Single-residue edits to a nanobody directed at a bacterial PqqD family protein

The target was a bacterial PqqD family protein with the sequence: MEQYPLKSKDTAHRTLGEEAVVVNFQSSFFYHLNPVGTFIWEHCDGEHTVAQIAAALTAEYQVTTQEAAQDCRQFIGELVTEGLLNWRSPRES

The starting nanobody, numbered sequentially rather than by an antibody scheme, was: EVQLVESGGGLVQTGDSLRLSCAASGSLTYRAVMAWFRQAPGKQRELVARVGLGDMLQYADFAKVRFTISRDTAKQTVYLQMSSLRPEDTAVYYCAVRDGSDEYWGQGTQVTVSS

Co-folded model of the target and the binder:
């Protein structure tokens, strides 16, 4: 079942150029994302599945769909572990 | 087997800058996470900064303004640029690497900041 990553309400973030800065208010850790990570982060709005984000990444960076899906899933998983993202509940089928 | 060698520590004065380096021998995957920790006498070891998957940088609050972590992937080396050093930054600084389920630690390098 596809999941929809959503930015946590416990974060503040700002994108300057192609790179985002994120602060987790619960941990006080400060995060800086490179352009690829920022692209993924910007699509984590609760309206895109991981697969849709991966597809957008392949269009932007000319990588294979399998590589993009694997890297996106792992990267998003790290952001969830860090408390920066949450999984939105699946929609009704 | 991966081994980590830290360098760049030493005795400096308040306000000085110092750059720590940690080179990994052996092969790491592109997914390796590299970090700096520090431990002052009588205190718990704490994260200073981490460079993770996708070059995501993570900083402890005390480090976010004065310290910069970076990585040279070709050399398998992580750096910590420390600026505006204060006596409270005195600690042994450890390099750590996690690659999948494998975790490696350096022996540590002493940083001492005098007034």
């Amino acid at each position: 079942m596809e999941q929809y990553p959503l930015k946590s309400k416990d974060t503040a973030h700002r994108t300057l150029g192609e790179e985002a800065v994120v602060v987790n208010f619960q941990s006080s850790f400060f995060y800086h994302l490179n352009p690829v990570g920022t692209f993924i982060w910007e699509h984590c709005d609760g309206e895109h599945t991981v697969a849709q984000i991966a597809a957008a990444l392949t269009a932007e960076y000319q990588v294979t769909t399998q590589e993009a899906a694997q890297d996106c899933r792992q990267f998003i998983g790290e952001l969830v572990t860090e408390g920066l993202l949450n999984w939105r509940s699946p929609r009704e089928s | 087997e991966v081994q980590l060698v830290e360098s760049g520590g030493g005795l400096v004065q308040t306000g000085d800058s110092l750059r720590l380096s940690c080179a990994a021998s052996g092969s790491l995957t592109y997914r390796a996470v590299m970090a700096w920790f520090r431990q002052a006498p009588g205190k718990q070891r704490e994260l200073v900064a981490r460079v993770g998957l996708g070059d995501m940088l993570q900083y402890a609050d005390f480090a976010k303004v004065r310290f910069t972590i970076s990585r040279d992937t070709a050399k398998q080396t992580v750096y910590l640029q420390m600026s505006s050093l204060r006596p409270e930054d005195t600690a042994v600084y450890y390099c750590a690497v996690r690659d999948g389920s494998d975790e490696y630690w350096g022996q540590g390098t002493q940083v001492t900041v005098s007034s």

All structures and effects on binding described here were predicted by computation, and none was measured.

The starting sequence served as the current lead for the first design, M56→S. In CDR2, the binder's methionine lay against target Y31, L33, F75 and L79. The modelled interface deteriorated sharply, and the variant could not be placed reliably. Serine was probably too small and polar for this hydrophobic patch between a strand and a helix.

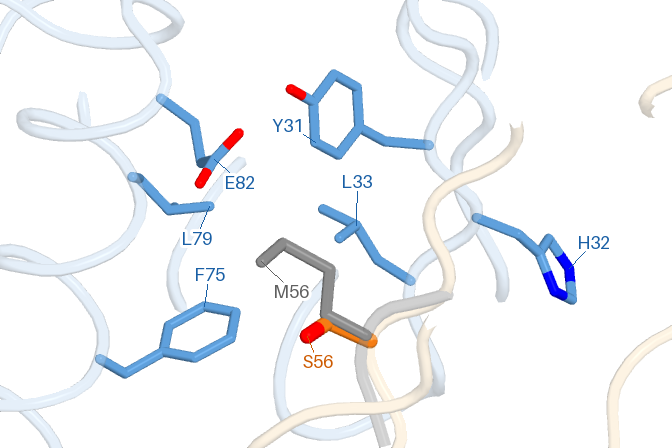
M56→S overlaid on the earlier pose, with the old side chain in gray, the new one in orange and target residues, including Y31, L33, F75 and L79, in blue. Dashes in these pictures mark polar contacts in a single prediction; the text follows the consensus of the predictions, so the two can differ.

D55→N altered the neighbouring aspartate, which only grazed target H32 and N34. This design was predicted to bind worse. It yielded no dependable pose, and the aspartate's marginal contacts did not explain the loss.

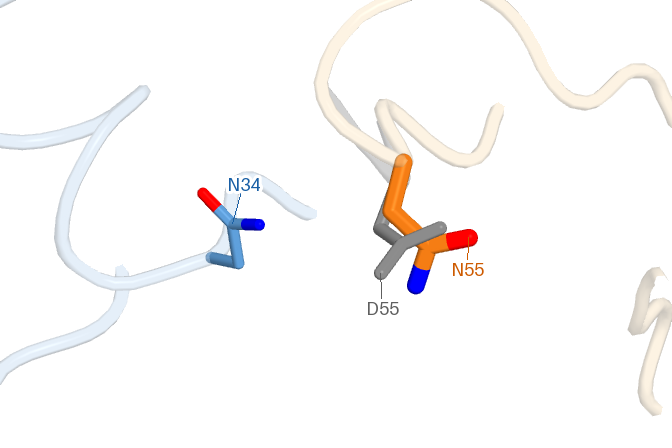
D55→N beside target N34.

L57→I changed a CDR2 leucine that rested on target H32 and shared a backbone-to-backbone hydrogen bond with it. The edit was predicted to be strongly deleterious. The binding geometry became uncertain, perhaps because branching next to the backbone disturbed the pairing with the target strand.

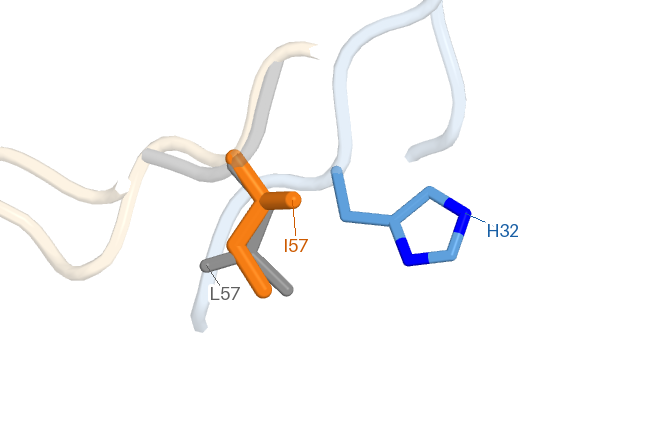
Binder edit L57→I beside target H32.

R50→F replaced the CDR2 arginine that formed a salt bridge with target E82. Predicted binding was much worse, with no well-defined complex. Phenylalanine cannot pair with a carboxylate as arginine does, so loss of the bridge was a likely cause.

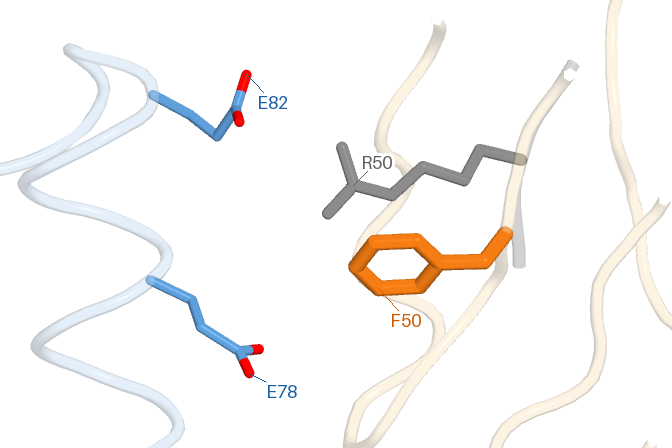
R50→F with target E78 and E82.

In CDR1, Y30→R exchanged a tyrosine that was hydrogen-bonded to target D71. The modelled interface improved greatly, and this design became the current lead. The arginine formed salt bridges with target E67 and D71. A flexible, positively charged side chain plausibly suited this acidic helical surface better than an aromatic ring.

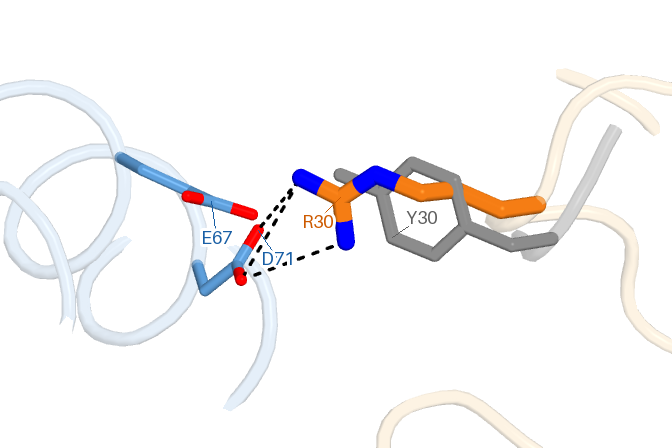
Y30→R with target E67 and D71.

Q58→N shortened a CDR2 glutamine that lay against target F29 and Y31 and made hydrogen bonds to target Y31 and E82. The design was predicted to bind far worse than the current lead, and its placement was unreliable. With one methylene fewer, the amide may have fallen short of its partners.

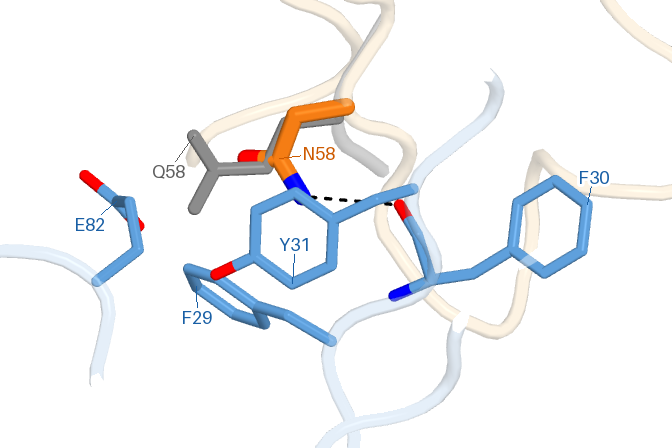
Q58→N among target F29, F30, Y31 and E82.

D55→N was then made in the lead carrying R30, where the aspartate still only brushed target H32 and N34. Here it was predicted to be strongly deleterious. Asparagine kept the same faint contacts, which again left the loss unexplained.

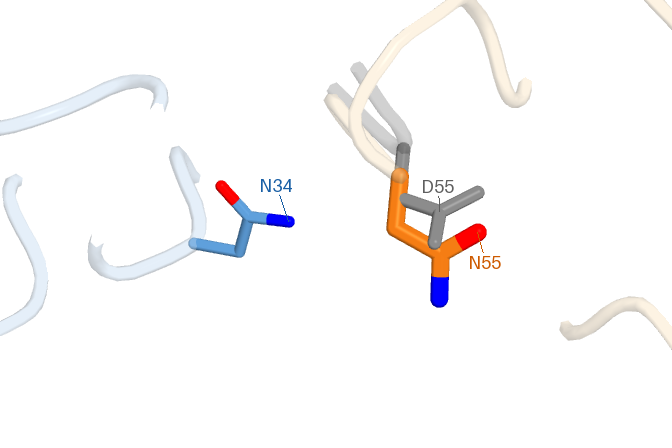
D55→N next to target N34.

Y59→L concerned a CDR2 tyrosine that leaned on target F30 and paired with its backbone. A large deterioration of the modelled interface followed, and no trustworthy pose emerged. Leucine could in principle make the same backbone bond, suggesting that the aromatic side chain helped support this arrangement.

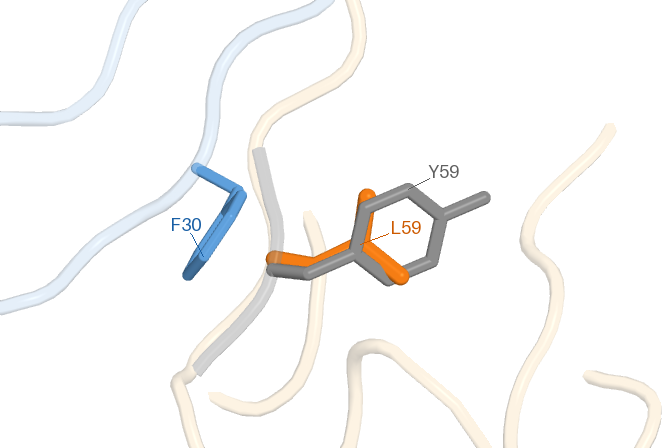
Y59→L beside target F30.

L53→M replaced a CDR2 leucine that contacted target Q74, F75 and E78 and made a backbone hydrogen bond to E78. The edit was predicted to be deleterious. Methionine lay against target D71 and Q74 instead, and its unbranched chain may have fitted this helix face less well.

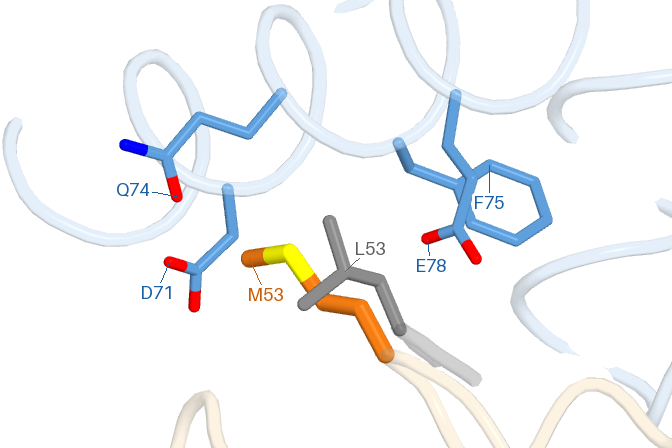
L53→M with target D71, Q74, F75 and E78.

R30→K exchanged the CDR1 arginine that bridged target E67 and D71. The change was predicted to be neutral, and the current lead kept arginine. Lysine had no persistent target contact, and binder R31 lost its packing against target Q70. The specific salt bridges therefore seemed dispensable; the earlier gain may have come from nearby positive charge or from removing tyrosine.

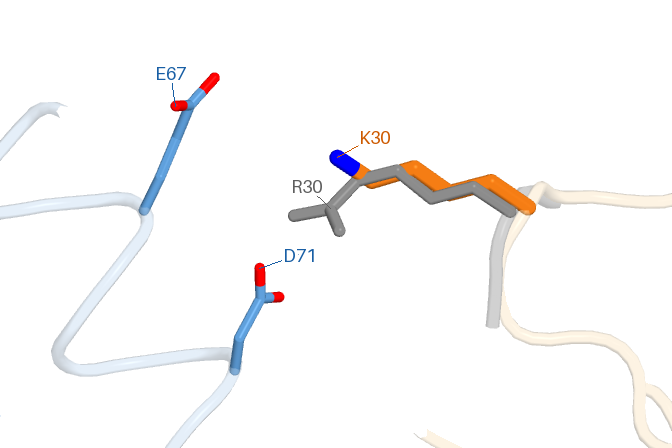
R30→K with target E67 and D71.

M56→S was repeated in the current lead, whose methionine touched target Y31, L33, E78 and L79. Once more the design was predicted to bind far worse and could not be positioned with confidence. The change in CDR1 apparently did not compensate for lost hydrophobic packing here.

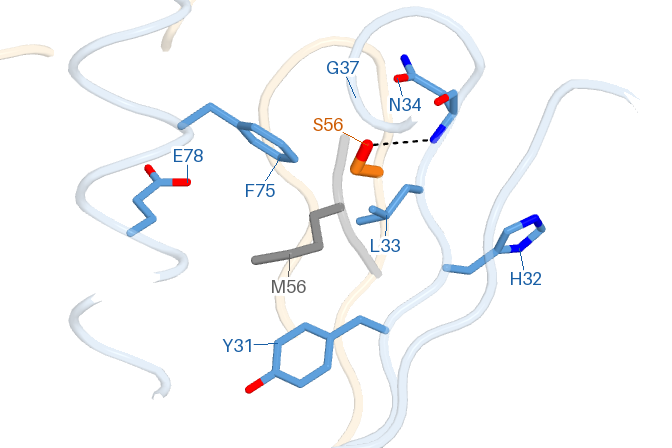
M56→S near target Y31, L33, F75 and E78.

L53→I returned to the leucine lying on target Q74, F75 and E78. The modelled interface was about as good as before, and leucine was retained. Isoleucine touched target Q74 and E78, without the F75 contact or the backbone hydrogen bond. Comparison with methionine suggested that a branched shape, or packing against target E78, mattered more than either.

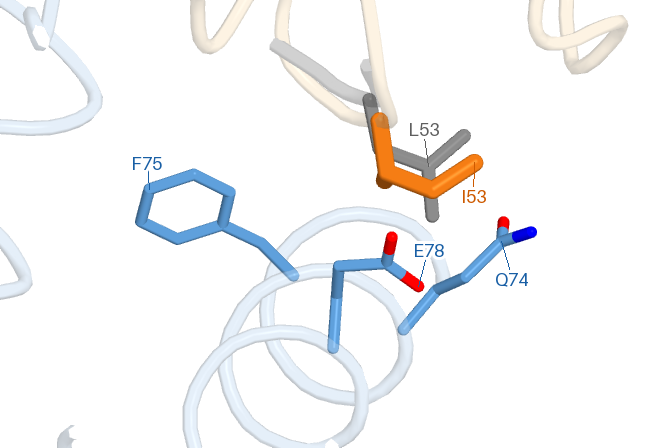
L53→I with target Q74, F75 and E78.

G54→F added a side chain to a CDR2 glycine whose contact was a backbone hydrogen bond to target N34. The edit was predicted to be beneficial and joined R30 in the current lead. Phenylalanine preserved that bond and reached target V36, I40, D71 and F75, probably filling a largely hydrophobic space that glycine left empty. Binder L53 also gained contact with target D71, while binder R31 lost a hydrogen bond to target Q74 and binder M56 lost contact with target Y31.

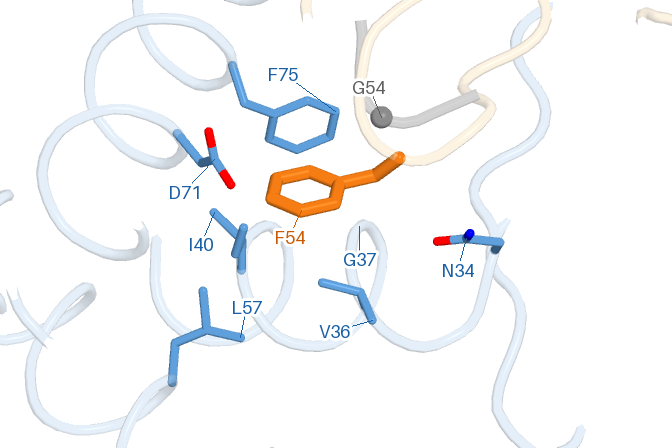
G54→F among target N34, V36, I40, D71 and F75.

R31→E reversed the charge of a CDR1 arginine that formed a salt bridge with target D71 and both packed against and hydrogen-bonded to target Q70 and Q74. Predicted binding was essentially unchanged, and the edit was not kept. Glutamate still touched target Q74 but sat near the like charge of D71, implying that the arginine's polar contacts contributed little net benefit.

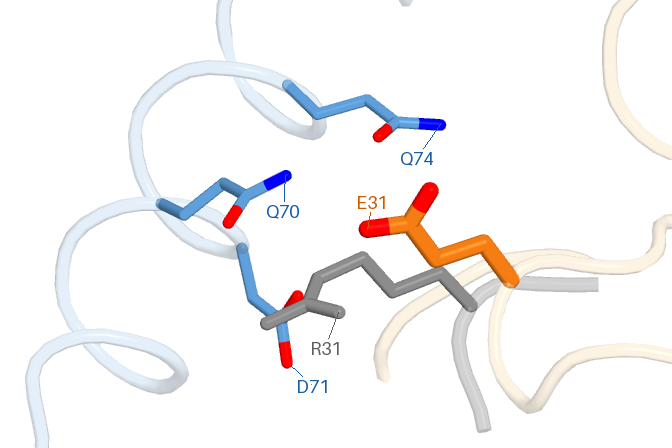
R31→E with target Q70, D71 and Q74.

M56→E placed an acid where methionine now contacted target L33, F75 and L79. The modelled interface deteriorated. Glutamate kept the first two contacts, lost the third and approached target E78. Charge repulsion and the cost of burying a carboxylate were both plausible causes.

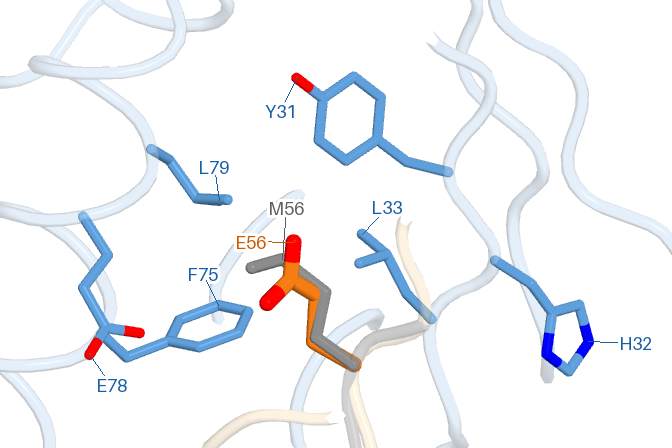
M56→E among target L33, F75, E78 and L79.

R31→I put a hydrophobic residue in place of the arginine engaging target Q70, D71 and Q74. It was predicted to be neutral, leaving the current lead in place. Isoleucine touched only target Q74, and binder R30 gained packing against target E67. All three residues at binder position 31 shared the Q74 contact, which may have been sufficient.

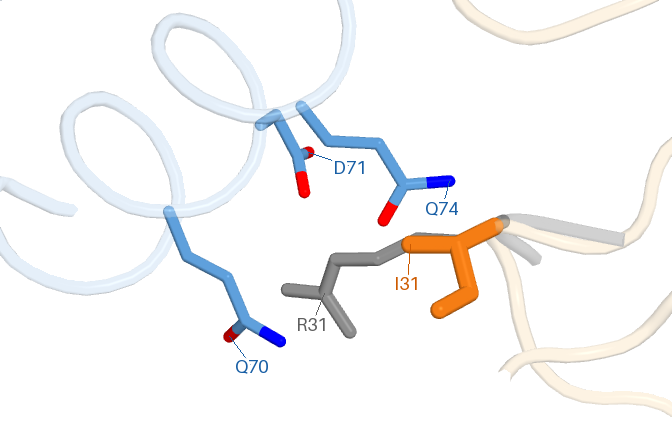
R31→I with target Q70, D71 and Q74.

D55→L replaced the CDR2 aspartate at the fringe of target H32 and N34. The design was predicted to bind about equally well and was not adopted. Its pose shifted, however, bringing leucine against target Y31, L33, F75, E78 and L79. Binder M56 lost target L33, binder L53 lost target Q74, and the backbones of binder L53 and F54 made new or altered bonds to target N34. The new packing seemed to be traded against existing contacts.

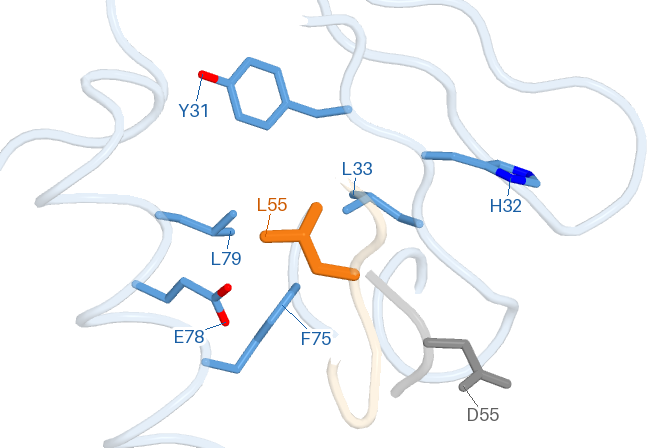
D55→L with the old binder overlaid on the new pose, near target Y31, L33, F75, E78 and L79.

G52→F enlarged a CDR2 glycine that had no lasting contact with the target. The modelled interface improved, and the edit was carried into the current lead. The ring lay against target E78 and E82, and binder M56 regained target Y31. Glutamates have nonpolar methylenes beneath their charged tips, and covering these may have supplied the gain.

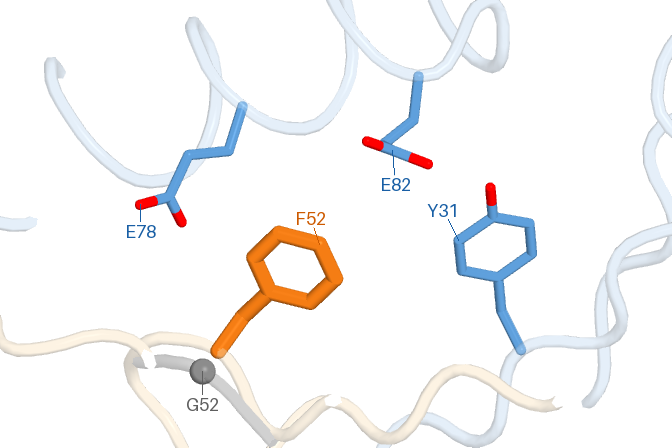
G52→F with target Y31, E78 and E82.

M56→V shortened the methionine, which again touched target Y31, L33, F75 and L79. The edit was predicted to be neutral, and methionine stayed. Valine held target L33 and F75, while binder F52 reached target Y31 and binder F54 reached target L57. A smaller hydrophobic residue apparently sufficed, possibly helped by the two nearby rings.

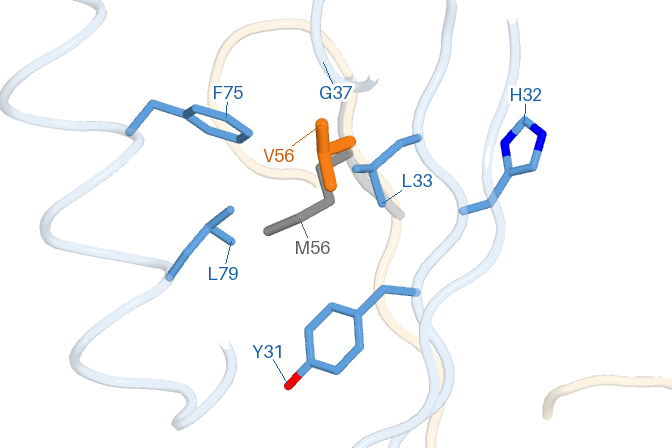
M56→V among target Y31, L33, F75 and L79.

The best design overall, Y30→R/G52→F/G54→F, had a confidently modelled interface and was predicted to bind far better than the starting nanobody. Its sequence was: EVQLVESGGGLVQTGDSLRLSCAASGSLTRRAVMAWFRQAPGKQRELVARVFLFDMLQYADFAKVRFTISRDTAKQTVYLQMSSLRPEDTAVYYCAVRDGSDEYWGQGTQVTVSS

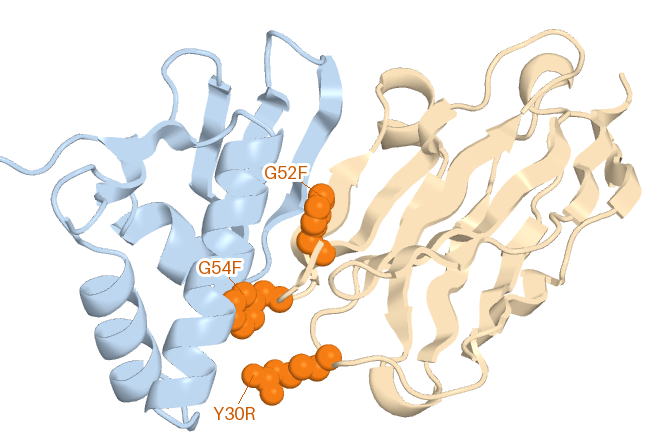
The whole final complex, with the target in pale blue, the binder in pale orange and the side chains of Y30→R/G52→F/G54→F as orange spheres.

Taken together, the predictions favored an interface carried mainly by CDR2. Binder L57, Q58 and Y59 ran along the target strand from F29 to H32, and binder R50 paired with target E82; each was best left intact, although only one replacement was tried for each. Binder position 56 called for a hydrophobic side chain, methionine or, with both added rings present, valine. Position 53 favored leucine or isoleucine over methionine. Phenylalanine was preferred to glycine at 54, facing target V36, I40 and F75, and at 52, over target E78 and E82. In CDR1, arginine or lysine suited position 30, whereas position 31 tolerated basic, acidic and hydrophobic residues. The predictions argued against serine or glutamate at binder position 56, asparagine at 55, and even conservative edits where the binder paired with the target strand.